Interviewer: The target is a glycosyltransferase family 4 protein from Cohnella ginsengisoli.

Target sequence: MDLYVRQLKNGLERRGHKVDILSRLPDGSGYSLLNKGAAVLRSAIHPLVEANAKGYFEDHIPDLDPLIQELEIERYAYELGAAYFDVGSYDLIHAQDIISAKALSRIKKPDTALVTTIHGYWAGEWFLTLREQRMLDDPARRERLWQYAGFREQSGLIPADAATLPTNWMRDIMSNDFAVPLEKLTVVPNGIDIGDFMKRMNAGTTFRCPHDKKSDYLFGET

Starting minibinder: MAKKFNLDIKDPELRELIREYLGDEDYDDEDDEDDDEDEEEVEQWRKNGVPAFQVKLLKKIRKLRK

Here is the predicted structure of the unmutated complex.
């Protein structure tokens, strides 16, 4: 849990909201509501997810790139772990990354609002890593992986009722390179208090966050 | 909700994966161990694009919920 989430949590709690944080355990052994100590172990869920997802890919998408399969299996595992905690019981989910945003969007109730905040350029950072590992030498593979990376960026932003990012630079990348509609995106600098966060988001979107009433909030992060 | 994925994805394997994210009704409805039609949460998962294998796992993890 970083300073950004801690500041928003404190602001929401001062306004009388109840706030839980769903995250991976620091040692990577599972998923937890960190503020409550409840956990589900990765070892209890990942082997089942991996076996079933690999069977699904073999049956439906037999030539899917192994790197993509690994990333999707991890998302399915997060999704399953999050479902243990009944994420549909919250009024609002605030996802801190595109992976948690997509997973939670699939298992939440329709009435639960979703706000996605991204803090970095995942596709660009992933490609730097792949290049460093010499995994981008084949142009056809590189093109397929880049198409997936662009889709993955979209997949966490499009389902949200509102999406935020900290800089104009990141907004322009998501719009220009990954075709995320500008009306979905609001620039909210890091370190801003909860009141200013809501003011900027409400001015930039048609979504109206229920902060004005006591509500149950979930922060989701991988 | 506007589920609009407007990238020009030409690779056939990626297009099939993206159908899963869009809640495409063409996904296989293999062996549902629960025939109860009033499971609103389960139907919502299917509408959201959750494949049949994961729906089964979601049902199992839900039973462990405390």
């Amino acid at each position: 849990m970083d300073l950004y989430v801690r500041q928003l949590k404190n602001g929401l709690e001062r306004r009388g909201h109840k706030v839980d944080i769903l995250s991976r355990l620091p040692d990577g052994s599972g998923y937890s509501l960190l503020n409550k100590g409840a956990a589900v172990l990765r070892s209890a869920i990942h082997p089942l997810v991996e076996a079933n997802a690999k069977g699904y890919f073999e049956d439906h998408i037999p030539d899917l790139d192994p790197l993509i399969q690994e990333l999707e299996i991890e998302r399915y595992a997060y999704e399953l772990g999050a479902a243990y905690f009944d994420v549909g019981s919250y009024d609002l989910i605030h996802a801190q990354d595109i992976i948690s945003a997509k997973a939670l969007s699939r298992i939440k109730k329709p009435d639960t609002a979703l706000v996605t905040t991204i803090h970095g350029y995942w596709a660009g950072e992933w490609f730097l890593t792949l290049r460093e590992q010499r995994m981008l030498d084949d142009p056809a593979r590189r093109e397929r992986l880049w198409q997936y990376a662009g889709f993955r960026e979209q997949s966490g932003l499009i389902p949200a009722d509102a999406a935020t990012l900290p800089t104009n630079w990141m907004r322009d990348i998501m719009s220009n390179d990954f075709a995320v509609p500008l009306e979905k995106l609001t620039v909210v600098p890091n370190g801003i208090d909860i009141g200013d966060f809501m003011k900027r988001m409400n001015a930039g979107t048609t979504f109206r966050c229920p902060h004005d009433k006591k509500s149950d909030y979930l922060f989701g992060e991988t | 909700m506007a589920k609009k994925f407007n990238l020009d994805i030409k690779d056939p394997e990626l297009r099939e994966l993206i159908r899963e994210y869009l809640g495409d009704e063409d996904y296989d409805d293999e062996d549902d161990e629960d025939d109860d039609e009033d499971e609103e949460e389960v139907e919502q998962w299917r509408k959201n694009g959750v494949p049949a294998f994961q729906v089964k796992l979601l049902k199992k993890i839900r039973k462990l919920r405390k």

All structures and binding outcomes here are computed predictions, not measurements.

Say whether W45K/P51W/I61W raises binding.

Designer: It doesn't; predicted binding falls sharply. In the starting design, binder Trp45 rests on target Ile107, Pro51 on target Tyr56 and Tyr76, and Ile61 on target Leu80, Ala83 and Tyr84. The variant cannot be placed reliably. Lysine may forfeit hydrophobic contact, and the new tryptophans may crowd their sites.

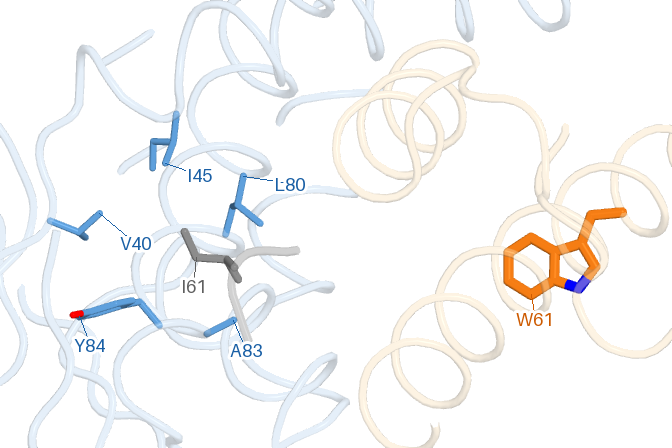
I61W overlaid on the earlier pose near target Leu80, Ala83 and Tyr84, with the old side chain gray, the new one orange and target residues blue. Dashes in these pictures mark polar contacts in a single prediction; the text counts only contacts that most of the models share.

Interviewer: Is L7F/K10H/D28E/R65E an upgrade?

Designer: No, a large predicted downgrade, with no dependable pose. Binder Lys10 and Asp28 have little or no target contact, so I suspect the other mutations. Phenylalanine may not fit Leu7's place against target Gly150, Gln154 and Phe178, and R65E reverses a charge that pairs with target Asp86.

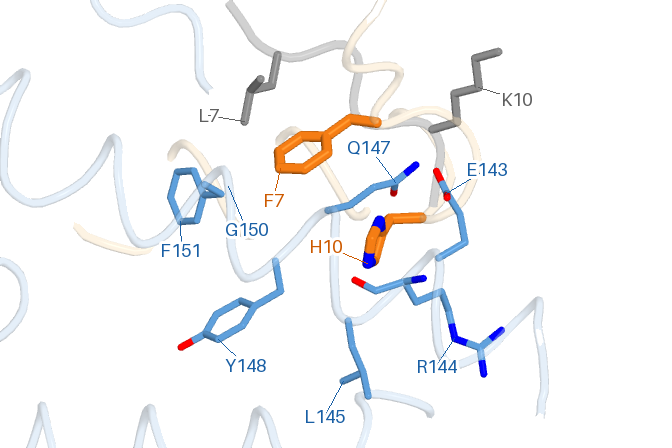
L7F/K10H overlaid on the earlier pose near target Gln147, Gly150 and Phe151.

Interviewer: Evaluate L14Y/L64K: better binder, worse binder, or equivalent?

Designer: A worse binder, as modelled, and the pose shifts. Binder Leu14 lies against target Arg144, Gln147 and Tyr148, whereas the bulkier tyrosine keeps only Arg144. Binder Leu64 leans on target Tyr84, which lysine merely grazes. Either loss could matter.

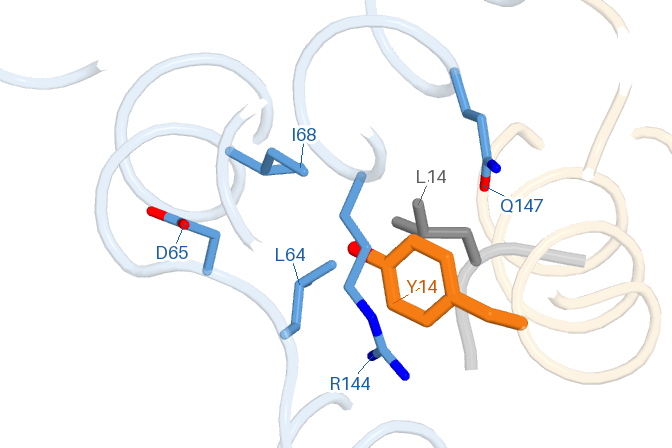
L14Y near target Arg144 and Gln147, with the old binder overlaid on the new pose.

Interviewer: Is N6Q/I61K deleterious to binding?

Designer: Yes, severely so in the prediction, which leaves the pose uncertain. Binder Asn6 hydrogen-bonds to target Gln154, and a longer amide might misalign. I61K also puts a charge against the target's hydrophobic patch around Leu80, which is probably costly.

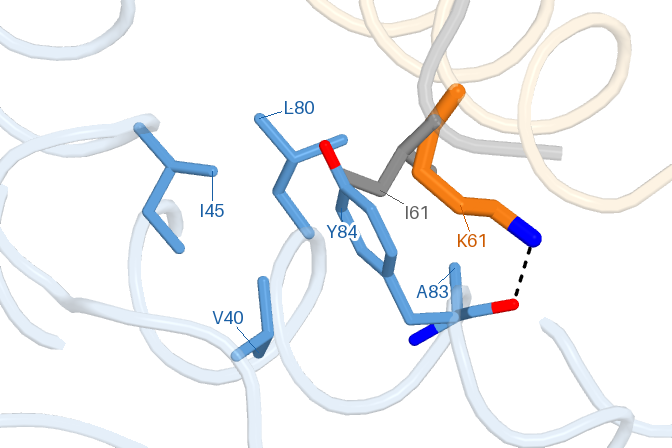
I61K beside target Ile45, Leu80 and Tyr84.

Interviewer: Is the L7T/I9H/F53T variant a stronger binder?

Designer: No, it's predicted to be far weaker, with no trustworthy pose. The binder's Leu7 and Ile9 are hydrophobic loop contacts, and its Phe53 covers target Asn52, Ala53, Tyr56 and Tyr76. More polar replacements plausibly weaken both regions.

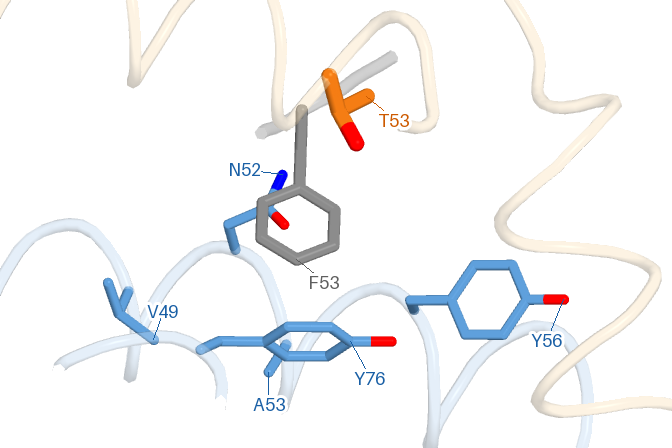
F53T beside target Asn52, Tyr56 and Tyr76.

Interviewer: Say whether P51K/L57M raises binding.

Designer: It doesn't; computed binding drops steeply, and no clear pose emerges. Lysine replaces the binder's rigid proline beside target Tyr56 and Tyr76, while methionine replaces a branched leucine against target Leu48, Val49 and Leu80. The added flexibility may loosen the fit.

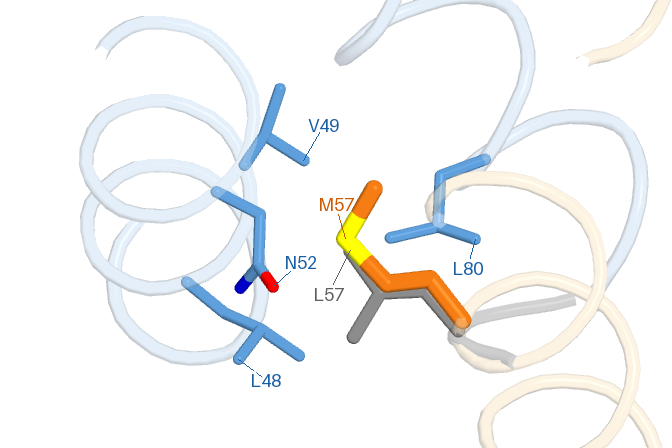
L57M beside target Leu48, Val49 and Leu80.

Interviewer: Is F53W/L58I an upgrade?

Designer: Yes, a predicted upgrade, and it becomes the baseline. Binder Trp53 keeps phenylalanine's partners, perhaps covering them more fully with its larger ring system. Binder Ile58 retains target Leu80 and trades Ile107 for Ala83, whose backbone gains a hydrogen bond from binder Arg62. Neither mutation can take sole credit.

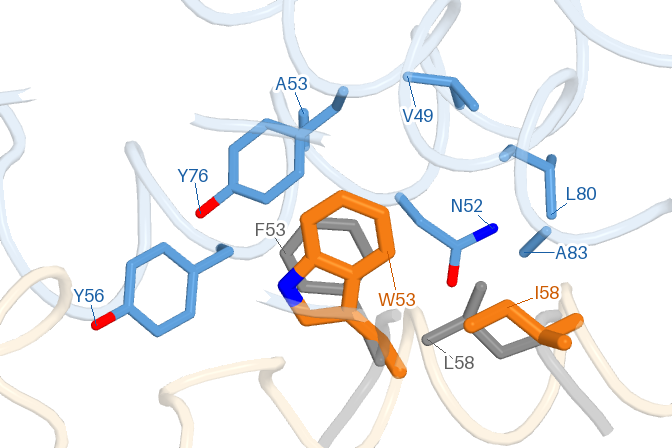
F53W/L58I beside target Tyr56, Tyr76, Leu80 and Ala83.

Interviewer: Evaluate K3H/F5K/L7V: better, worse, or equivalent?

Designer: Worse, by prediction. Binder position 3 has no stable contact either way. Lys5 loses phenylalanine's contact with target Gln154, and the shorter Val7 only brushes the target, giving up its Gly150 and Phe178. A new salt bridge between binder Asp11 and target Arg144 apparently cannot compensate.

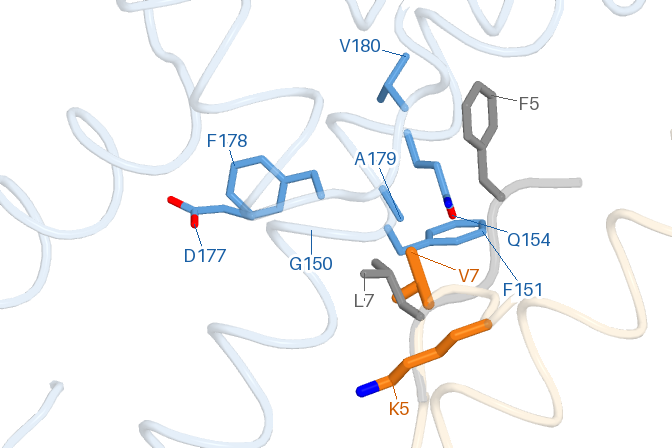
F5K/L7V near target Gly150, Gln154 and Phe178.

Interviewer: Is M1K/F5L/Y21K/I58F deleterious?

Designer: No, it is computed to be neutral, so the baseline stays. Binder Lys21 abandons tyrosine's contacts with target Lys102, Phe151 and Ser155. However, binder Phe58 adds target Glu79 and Ile107, and Leu5 makes a backbone hydrogen bond to target Gln154. Gains and losses may cancel.

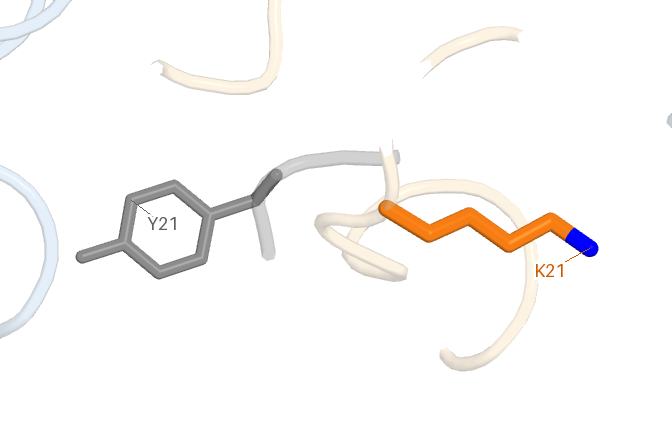
Y21K, with the old binder overlaid on the new pose and no target residue close enough to draw.

Interviewer: Is the L7V/E13D/K60E/R65W variant a stronger binder?

Designer: No, it's expected to be much weaker. It shortens the binder's Leu7 and Glu13, the latter still acidic where target Asp63 lies close. It also replaces binder Lys60 and Arg65, which lean on target Leu48 and Tyr84. Without a reliable pose, the cause stays open.

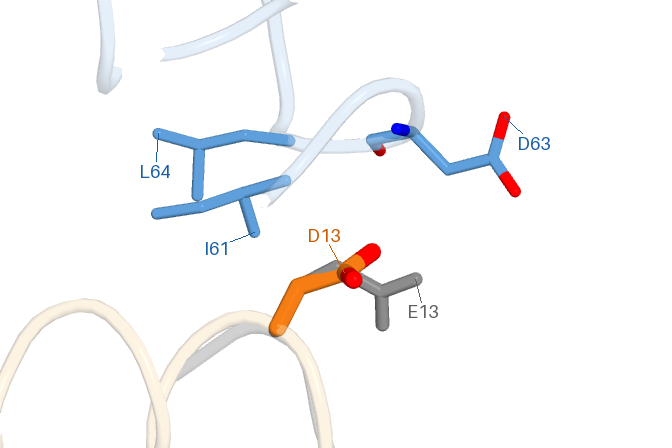
E13D beside target Ile61, Asp63 and Leu64.

Interviewer: Say whether F5Y/Y21D/P51T raises binding.

Designer: It does in the prediction, giving a new baseline. Binder Asp21 forms salt bridges with target Lys102 and Arg106 while still touching Phe151. An acid seems suited to this basic patch, where lysine finds no partner. Binder Tyr5 reaches beyond target Gln154 to Phe151 and Ser155, while binder Thr51 loses target Tyr76. Their separate contributions are unresolved.

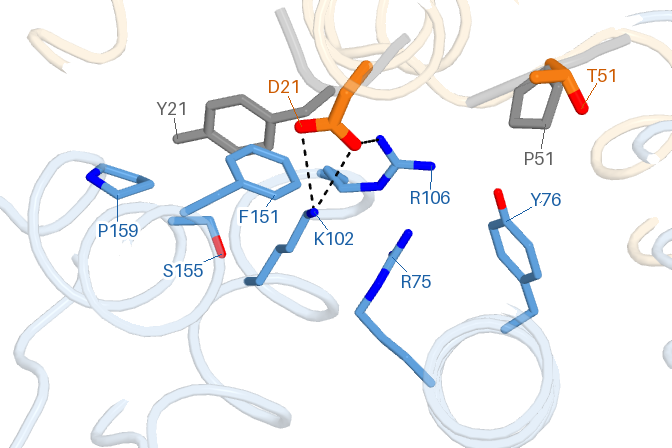
Y21D/P51T near target Tyr76, Lys102, Arg106 and Phe151.

Interviewer: Is Y5E/E13L/D21N an upgrade?

Designer: No, a modelled downgrade. Binder Glu5 loses the ring's contacts around target Phe151. Neutral Asn21 hydrogen-bonds to target Arg75 and Lys102 but cannot form salt bridges. Binder Leu13 keeps its neighbours and removes a like charge near target Asp63, yet any benefit seems outweighed.

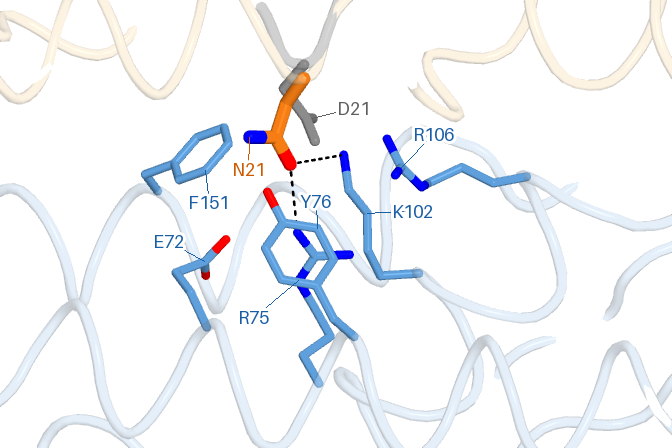
D21N beside target Arg75, Lys102 and Arg106.

Interviewer: Evaluate D8I/E20L: better, worse, or equivalent?

Designer: Equivalent in predicted binding, so the baseline holds. Binder position 8 only skims target Gln147 either way. Binder Glu20 touches target Tyr56, and leucine extends that contact to the target's His60 and Ile61. Contacts slip elsewhere along that binder helix, possibly offsetting the gain.

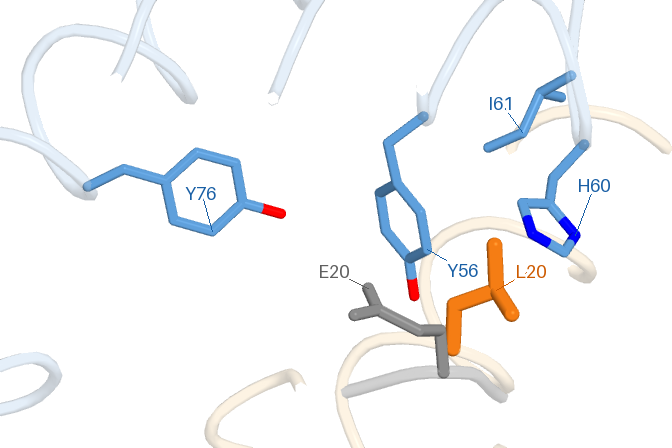
E20L beside target Tyr56, His60 and Ile61.

Interviewer: Is K4I/Q44R/I61L/R65Y deleterious?

Designer: Yes, the computed loss is large. Binder Tyr65 still touches target Tyr84 but lacks arginine's hydrogen bond to its backbone. The binder's Leu61 and Arg44 keep their partners and add others, while Ile4 stays peripheral. Elsewhere, binder Val50 and Gln54 let go of target Arg106. These losses may contribute, but don't clearly explain so large a drop.

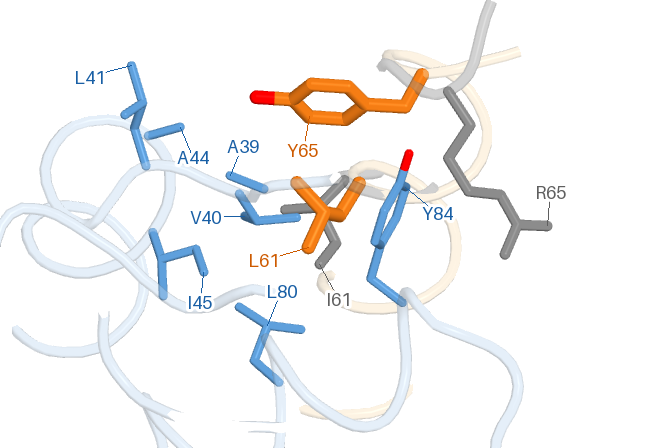
I61L/R65Y near target Val40, Ile45, Leu80 and Tyr84.

Interviewer: Is the A2K/E20L/E39Q/T51P variant a stronger binder?

Designer: Yes, it's predicted to be stronger and becomes the baseline. The binder's restored Pro51 meets target Tyr56 and Tyr76, and Leu20 again spans target Tyr56, His60 and Ile61. E20L brings no gain alongside D8I, so the proline, or the pair together around Tyr56, may be responsible. Binder Lys2 and Gln39 make no lasting contact, though indirect effects remain possible.

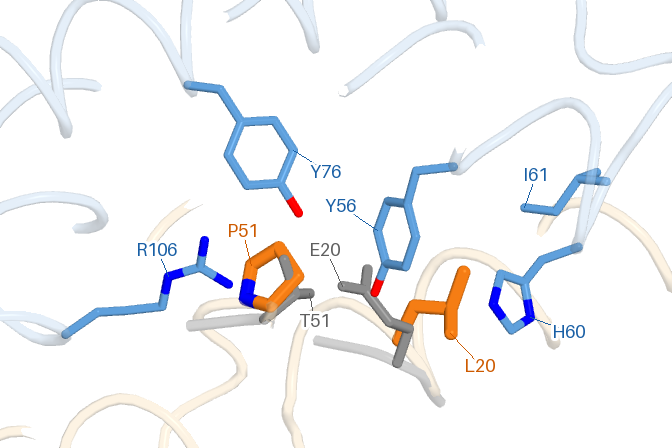
E20L/T51P near target Tyr56, His60, Ile61 and Tyr76.

Interviewer: Say whether K10N/N48Y raises binding.

Designer: It doesn't; modelled binding is far lower. Binder Asn48 hydrogen-bonds to the backbone of target Arg106, whereas tyrosine only rests against that residue. Binder Trp45 also loses its bond to the backbone of target Ile107, suggesting the ring disturbs the local geometry. K10N removes just a glancing contact with target Gln147, making it the less likely cause.

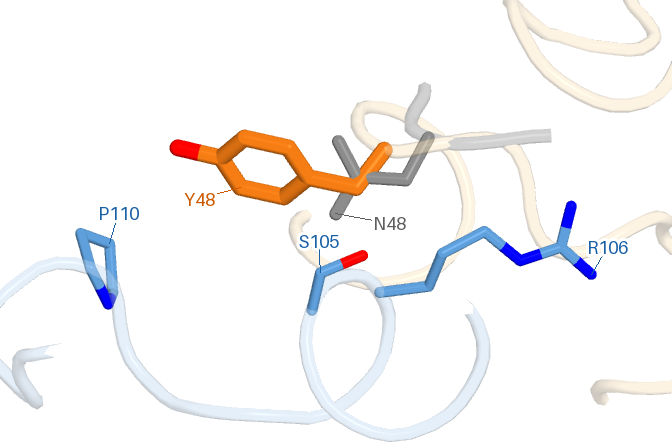
N48Y beside target Ser105, Arg106 and Pro110.

Interviewer: Which design is best overall?

Designer: The one carrying A2K/F5Y/E20L/Y21D/E39Q/F53W/L58I, predicted to bind far better than the start.

Final sequence: MKKKYNLDIKDPELRELIRLDLGDEDYDDEDDEDDDEDQEEVEQWRKNGVPAWQVKLIKKIRKLRK

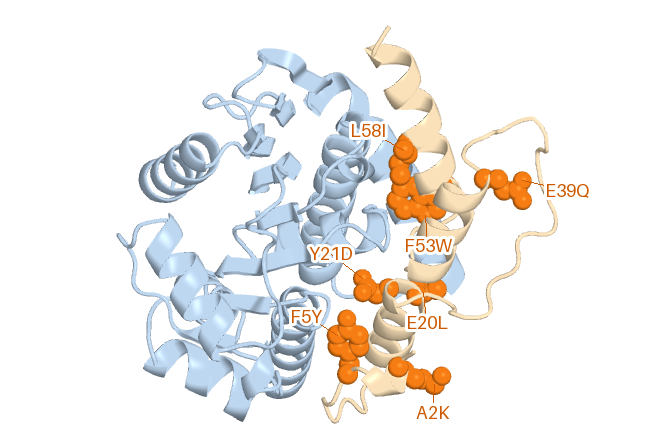
The final complex, with the target pale blue, the binder pale orange and side chains that differ from the start as orange spheres.

Interviewer: What does this target want from a binder?

Designer: The predictions favor well-fitted hydrophobic groups around a few polar anchors, though grouped mutations make each preference an inference. On the binder's third helix, that means a large aromatic at 53 against target Tyr56 and Tyr76, and branched aliphatics at 57, 58 and 61 around target Leu80. Binder Pro51 and Leu20 flank target Tyr56, though neither is indispensable. Toward the binder's N-terminus, the predictions favor an aromatic at 5 and leucines at 7 and 14, along the target helix bearing Tyr148 and Phe151.

The favored polar anchors are binder Asp21, facing target Arg75, Lys102, Arg106 and Arg152, and binder Trp45, Asn48 and Arg65, which hydrogen-bond to the target's backbone. Avoid charges at binder positions 5 and 61, smaller residues at 7 and 53, and bulky rings at 14, 48, 61 and 65: variants carrying these are all predicted to bind less well.